User: A phenylalanine sits partway along a helix of the target, an HPP family protein from Alteromonadaceae. I want to understand what a 74-residue minibinder needs at the surface around it.

The target sequence is MTMQFVKDIMTTEVKYLTTDSNLLDAHNLTRDSGIRHIPILDADTLCYKGLLSQKAMVAKVFSIVSTYGTASLERREKKVLLTEVMSTDNPTASANDDLKVAAEHFINKRFGSLPVLDDENKLIGIISSSDFVSLALDFLLAQDKLA

The starting binder is MDLIDEFLEIIKEFVSEKTLKNIKKYIRRIMSKSDKKEARIEFDRLESILEVFLGEDLSVEAYRILAKMKKKLQ

The two are predicted to dock like this:
Amino acid sequence: MTMQFVKDIMTTEVKYLTTDSNLLDAHNLTRDSGIRHIPILDADTLCYKGLLSQKAMVAKVFSIVSTYGTASLERREKKVLLTEVMSTDNPTASANDDLKVAAEHFINKRFGSLPVLDDENKLIGIISSSDFVSLALDFLLAQDKLA
Amino acid sequence: MDLIDEFLEIIKEFVSEKTLKNIKKYIRRIMSKSDKKEARIEFDRLESILEVFLGEDLSVEAYRILAKMKKKLQ
Repeated sequence: MTMQFVKDIMTTEVKYLTTDSNLLDAHNLTRDSGIRHIPILDADTLCYKGLLSQKAMVAKVFSIVSTYGTASLERREKKVLLTEVMSTDNPTASANDDLKVAAEHFINKRFGSLPVLDDENKLIGIISSSDFVSLALDFLLAQDKLA
Repeated sequence: MDLIDEFLEIIKEFVSEKTLKNIKKYIRRIMSKSDKKEARIEFDRLESILEVFLGEDLSVEAYRILAKMKKKLQ
């Protein structure tokens, strides 16, 4: 009964990068943490600016690699600002959004992560399909105990 | 269909058509090198990049195909 809203299941310790960050920073974050969709915040205000997707990172990395090879990849990634490759029109959510509506964003797998913003456009959480898988597992385990 | 085309067919739903062409071009460059030691080093780097960005999307068959390509560089 308490799981009706995005805030009930969202991840609140969100990893992000900023508008001062470059593609090497994103490459390293993906390698080190496995996250595939990275919120990008304004370096000064920390307001949400956009989302860097796995597809955008792969596209840019292989554009570089196919032209220059892998030996210079890190040096060239340092010259690519995240604002050059991020999307600014990806959907976002609010903490009090209906969880059922948020779940519909993930059914067709078009969105890997849904940043959660407050009224001041600050990043307060992120929700992904894995949060819904965890919720479903918790439900199934609870049913087994009642059976 | 050769090994490169088999691999590209598996990953085509995860990347754009332009990215797919870039991946194909780079793999072909690696596989055509006469210096097989250099080619193996570059293939290892390619595998590392693919694992970082596509590792959770790649099937066991995709990894098997990569292994077959790498074996041709020994």

Advisor: Structures and outcomes here are all computed, with each substitution's effect inferred from a modelled interface rather than measured. Every variant is compared with the incumbent, the best design so far. At first that is the starting binder, which the model cannot place confidently on the target.

User: How would N22→S with L54→V change the binder's engagement with the target?

Advisor: Predicted engagement stays about the same. Both side chains shrink, in binder helices 2 and 3 respectively, but the placement remains uncertain and neither substitution is kept.

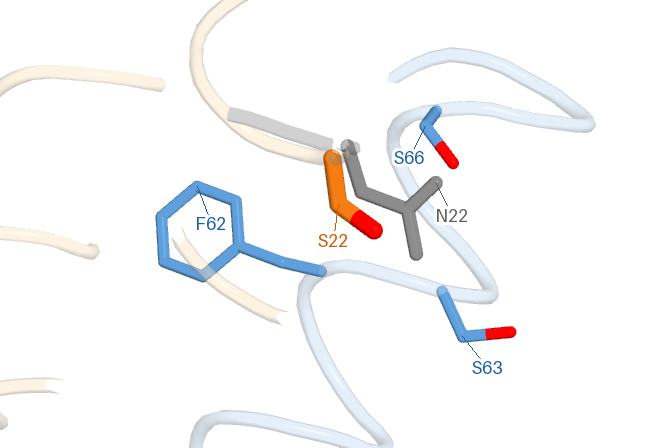
N22→S is shown with the old side chain in gray, the new one in orange, and target F62, S63 and S66 in blue. Only one of the repeated predictions is pictured each time, with dashes for its possible hydrogen bonds; the text follows the consensus of the predictions, so the two can differ.

User: What is the binding consequence of Y26→Q with I49→M?

Advisor: Decline, as predicted. Helix 2 loses an aromatic ring, and helix 3 trades a branched side chain for a flexible one. With no reliable pose before or after, contacts cannot explain the result.

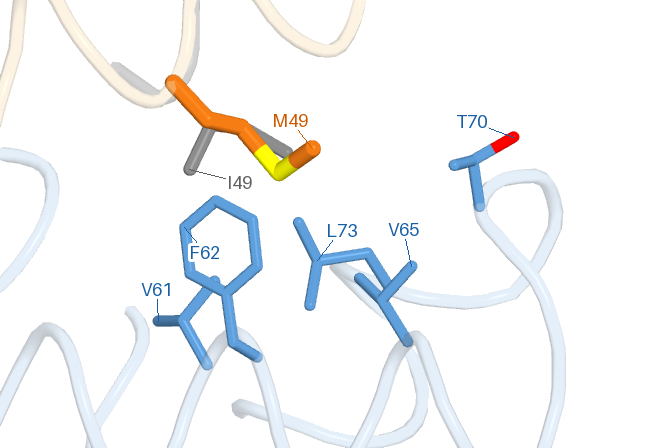
I49→M is shown with target V61, F62, V65, T70 and L73.

User: Would swapping the incumbent for T19→G with F53→T improve our hit?

Advisor: No, it is a predicted setback. Glycine can loosen helix 2, and threonine removes a large nonpolar surface from helix 3. Either might matter, but there is still no dependable pose to inspect.

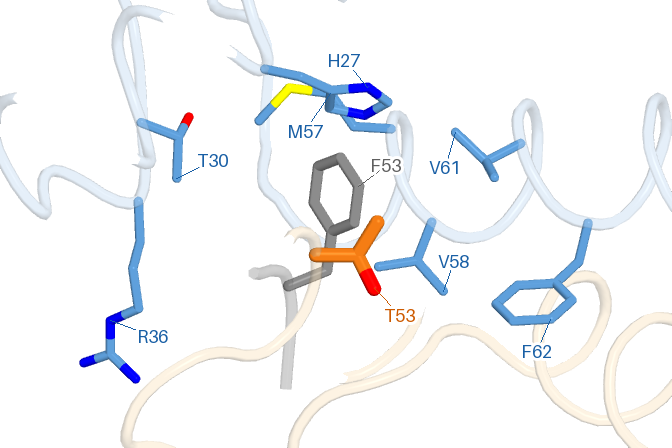
F53→T is shown with target residues including H27, T30, M57 and V58.

User: What do I49→M and F53→P do to engagement?

Advisor: They weaken it in the model, and the binder again finds no settled position. Proline removes the ring and a backbone hydrogen-bond donor, so it may distort helix 3. The starting design remains the incumbent.

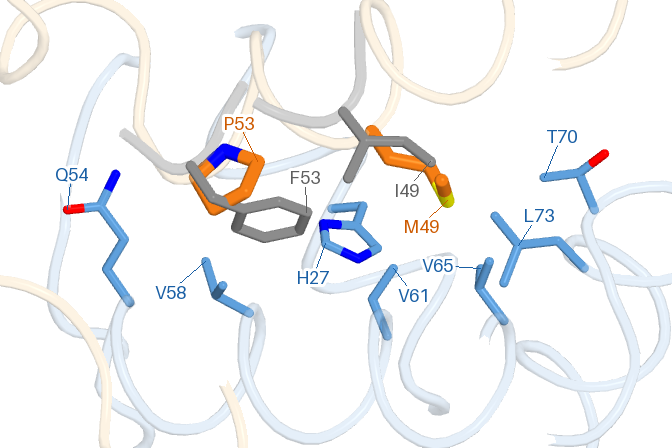
F53→P and I49→M are shown with target residues including H27, V58, V61 and L73.

User: What is the short verdict on E17→D with V52→T?

Advisor: Improvement, and a large one by prediction. A confident pose appears, with binder T52 in helix 3 resting against target T30 and R31, while D17 in helix 2 makes no consistent contact. Threonine keeps valine's shape and adds a hydroxyl, which may suit those polar neighbors. Aspartate could act indirectly near the start of its helix, so neither gets sole credit. This variant becomes the incumbent.

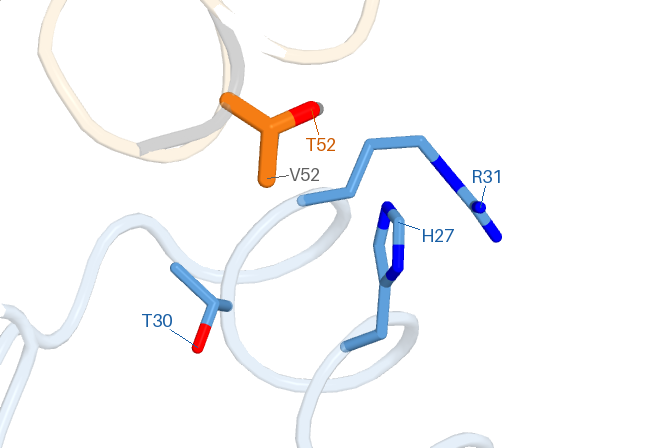
V52→T is shown with target H27, T30 and R31.

User: Would T19→E with L54→Q make a better hit than that incumbent?

Advisor: No, the prediction is a major setback, and the confident pose is lost. Binder T19 had nestled against target V58 and A59, where a longer, charged glutamate plausibly fits badly. Binder L54, in helix 3, only grazed target Q54, though a polar replacement might disturb the binder's own packing.

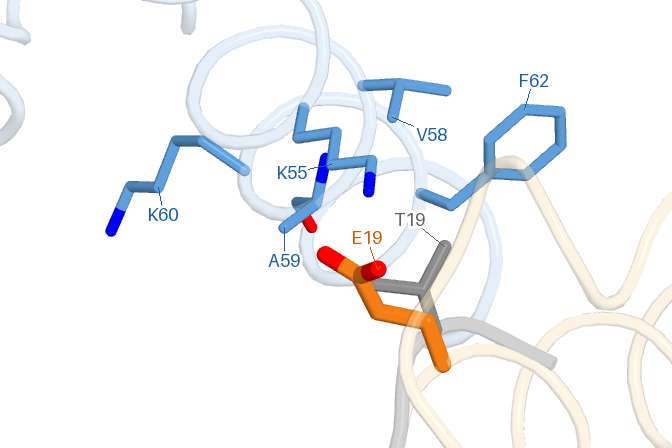
T19→E is shown near target V58, A59 and F62, with the variant overlaid on the earlier design's pose.

User: How does engagement respond to F53→Q with L54→Y?

Advisor: It weakens sharply in the model, leaving no trustworthy pose. In the incumbent, binder F53 lies against target H27, T30, M57, V58 and V61, and a backbone hydrogen bond links it to target Q54. Glutamine is probably a poor filler for that largely nonpolar patch, although the bulky tyrosine at the binder's lightly touching position 54 may share the blame.

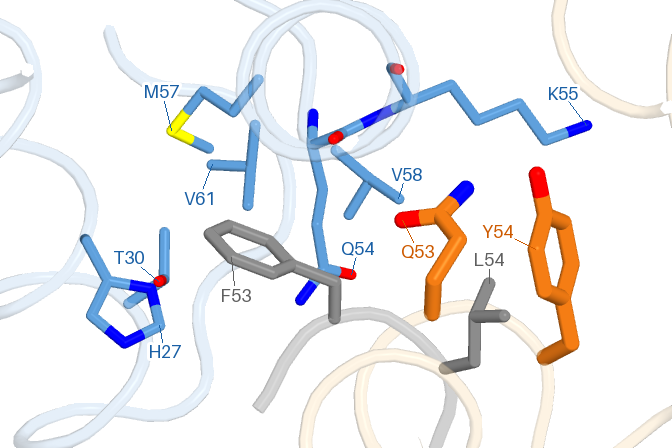
F53→Q and L54→Y are shown with target residues including H27, Q54, M57 and V58.

User: Give me a verdict on N22→V with E42→Y.

Advisor: Decline, in predicted binding. Binder N22 had packed against target F62 and S66 and hydrogen-bonded to S66, while E42 in helix 3 bonded to target T70. Now the binder sits elsewhere, with V22 against target S134, L137 and D138, and Y42 packing against and hydrogen-bonding to target D144. Losing the original polar links may be what lets it move.

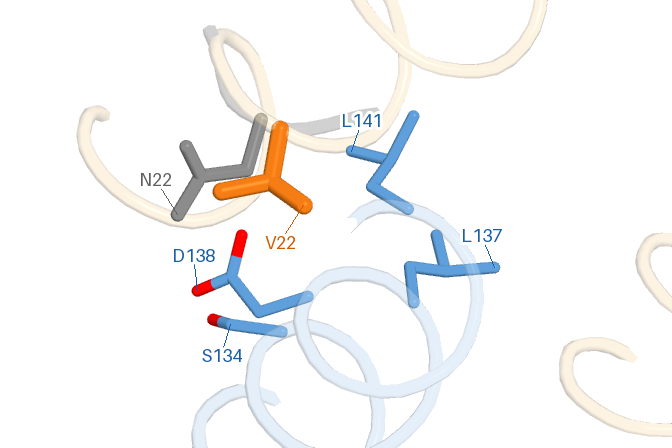
N22→V is shown with target S134, L137, D138 and L141, with the old binder overlaid on the new pose.

User: Would trading the incumbent for T19→S with N22→D help?

Advisor: Yes, it is a predicted improvement. Binder S19 exchanges threonine's packing on target V58 and A59 for a hydrogen bond to the A59 backbone. D22 keeps asparagine's contacts with target F62 and S66, including the hydrogen bond. Elsewhere, binder V15 gains target V58, and binder I49 lets go of target V61. The smaller serine may let helix 2 seat more comfortably, but its effect is not isolated. Both substitutions carry forward in the new incumbent.

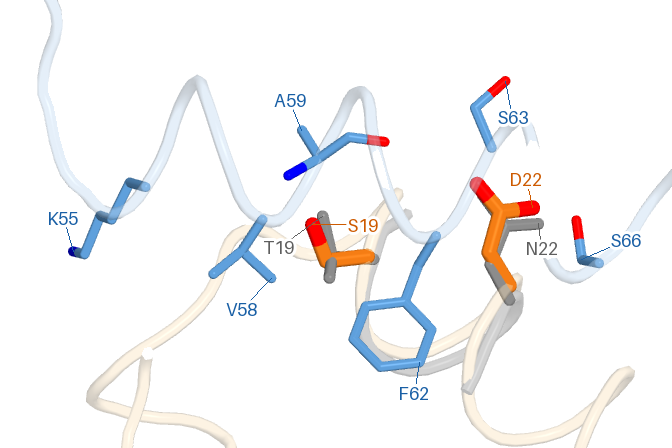
N22→D and T19→S are shown with target residues including V58, A59, F62 and S66.

User: What happens to engagement with L54→I and G55→A?

Advisor: Modelled engagement falls steeply. Binder I54 brushes target R36 and Q54 as leucine did, and also V58. Binder A55 loses glycine's faint touch on target R36, while binder I49 regains target V61. These small shifts hardly explain the drop. Perhaps the end of helix 3 needs leucine's shape or glycine's backbone freedom.

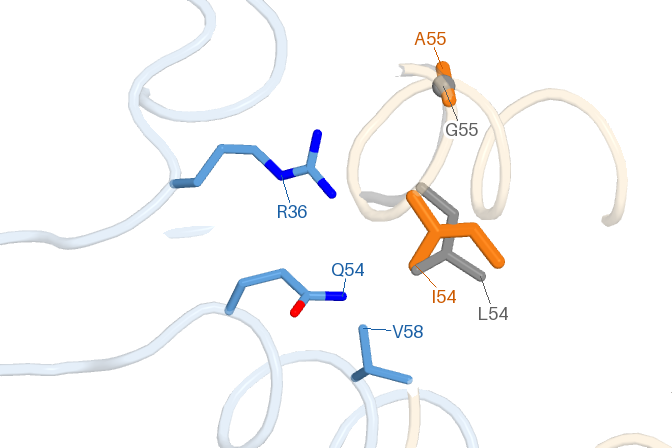
L54→I and G55→A are shown with target R36, Q54 and V58.

User: What consequence does F14→H with K18→I have?

Advisor: None to speak of, by prediction. Histidine in binder helix 1 skims target Q54 and K55 just as phenylalanine did, and I18 in helix 2 gives up only lysine's glancing contact with target S63. Both positions appear peripheral, and the incumbent stays.

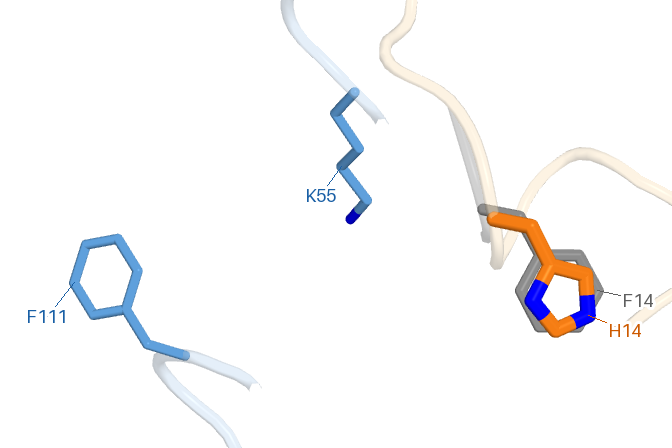
F14→H is shown with target K55 and F111.

User: Is E13→D with D44→E an upgrade on the incumbent?

Advisor: No, it is predicted to be a lateral change. Both substitutions preserve the negative charge. Binder position 13 in helix 1 only just reaches target K55 either way, and position 44 in helix 3 has no lasting contact before or after.

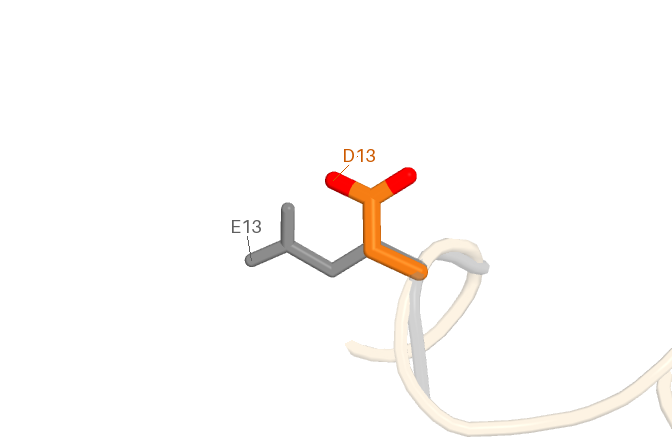
E13→D is shown, with no target residue near enough to draw.

User: How would E9→D with S34→K alter engagement?

Advisor: It leaves computed engagement essentially unchanged. Binder position 9 is in helix 1 and position 34 is in a loop. Neither holds a contact with the target in either design, which probably explains why even an added charge matters little.

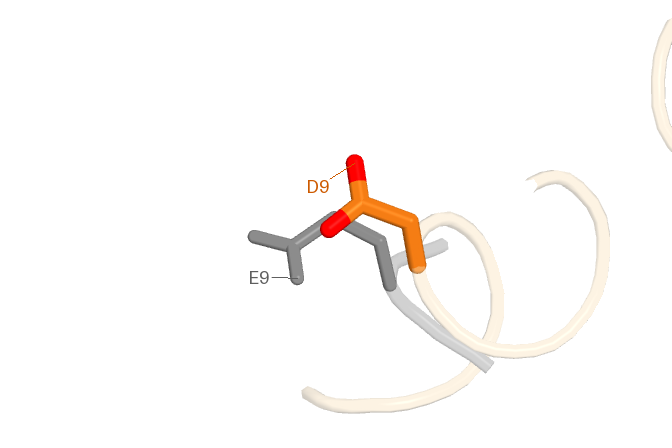
E9→D is shown, with no target residue within drawing range.

User: What verdict fits R29→S with E42→Q?

Advisor: Decline, according to the model. Binder R29 in helix 2 had hydrogen-bonded to the backbone of target V65 and S66, and the short serine makes no stable contact. Binder Q42 reduces glutamate's hydrogen bond with target T70 to a light touch, perhaps because an amide is a weaker acceptor than a carboxylate. This pair alone cannot say which loss matters.

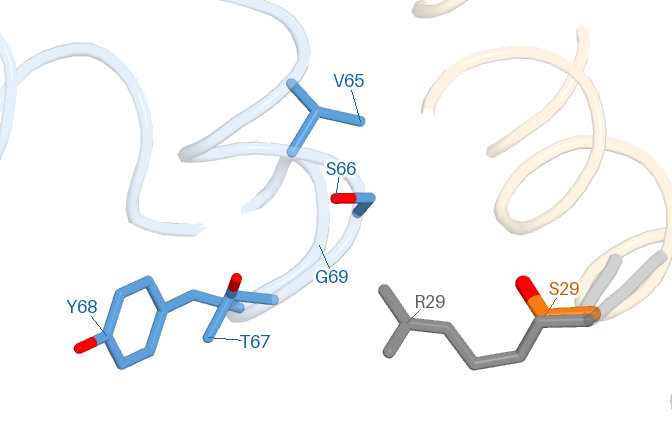
R29→S is shown with target V65, S66, T67, Y68 and G69.

User: Would our hit improve with S19→Y and I49→Y?

Advisor: No, a severe setback is predicted, and the binder can no longer be placed with confidence. Binder S19 had bonded to the target's A59 backbone, and binder I49 had packed against target F62 and L73. Tyrosine is much larger than either, so crowding at one or both positions is a likely cause.

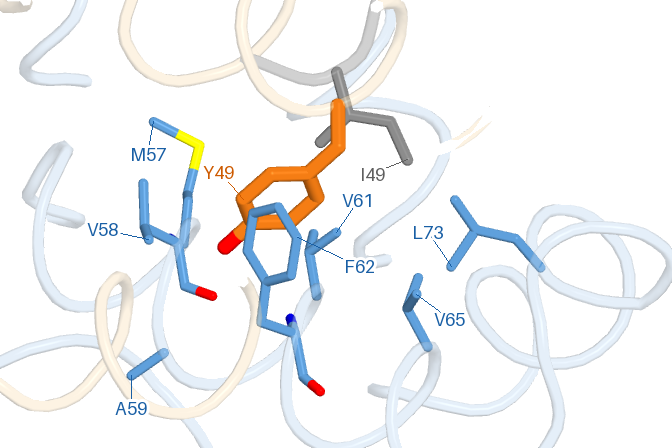
I49→Y is shown near target V61, F62, V65 and L73, with the variant superimposed on the earlier design's pose.

User: How does K25→H with R29→H affect engagement?

Advisor: Predicted engagement is about level, so the incumbent stays. Neither histidine in binder helix 2 keeps a regular contact: K25's slight touch on target S66 goes, as do R29's bonds to the target's V65 and S66 backbone. Those bonds therefore look dispensable. That points toward E42→Q in the earlier pair, though serine and histidine need not behave alike at position 29.

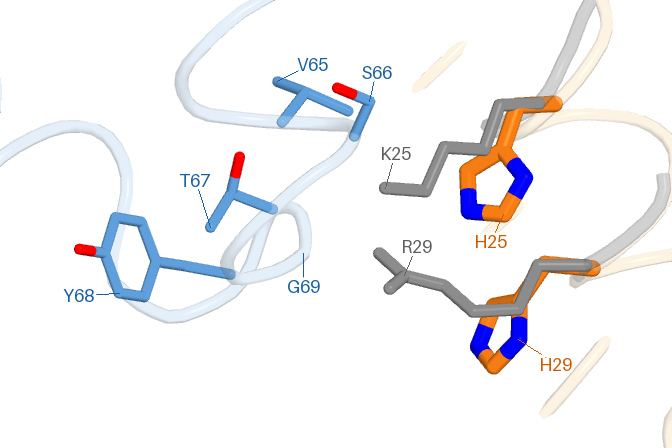
R29→H and K25→H are shown with target residues V65 through G69.

User: And the brief verdict on E42→K with L50→A?

Advisor: Decline, and a large one in the prediction. Binder K42 reverses the charge and merely grazes target T70, losing the hydrogen bond. Binder A50 in helix 3 no longer reaches target F62, which leucine had packed against. Binder D22 also loses its F62 contact and S66 bond, and V15 leaves target V58. Binder F14 and L54 gain packing on target Q54 and V58 respectively, which apparently does not compensate.

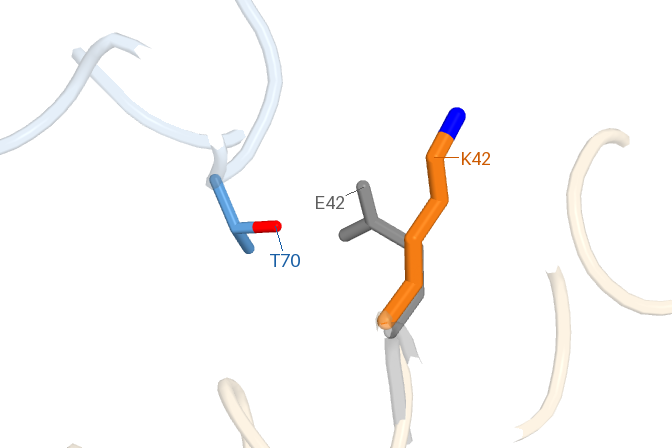
E42→K is shown with target T70.

User: Which design comes out best overall?

Advisor: The incumbent carrying E17→D, T19→S, N22→D and V52→T. It has a confident modelled interface and is predicted to bind far better than the start.

Its sequence is MDLIDEFLEIIKEFVSDKSLKDIKKYIRRIMSKSDKKEARIEFDRLESILETFLGEDLSVEAYRILAKMKKKLQ

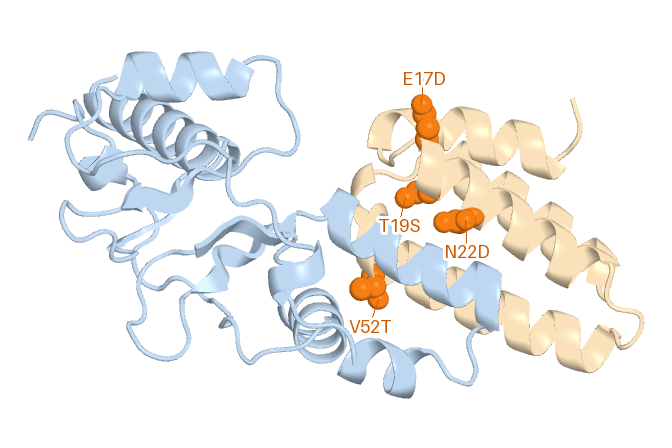
The final complex is shown with the target in pale blue, the binder in pale orange, and side chains that differ from the start as orange spheres.

User: So what does this target want from a binder?

Advisor: The predictions favor nonpolar packing with polar contacts around it, although paired substitutions leave each position's share uncertain. Target F62 is surrounded by binder I23, L46, I49 and L50, which suggests medium-sized aliphatic side chains there. Binder F53 supplies an aromatic ring to the patch formed by target H27, T30, M57, V58 and V61. Binder Y26 covers target V65, S66 and T70, and V15 meets target V58.

Around that core, the favored binder has a small hydroxyl side chain at 19 for the target's A59 backbone, aspartate at 22 for target S66, and threonine at 52 beside target T30 and R31. Its E42 and R45 both hydrogen-bond to target T70. Binder positions 9, 13, 14, 18, 25, 34 and 44 tolerate the changes tried, and 29 accepts histidine.

The predictions argue against bulky or charged side chains at binder position 19, replacing F53 or E42, putting tyrosine at 49, shrinking L50, and altering L54 and G55 together, however slight their contacts look.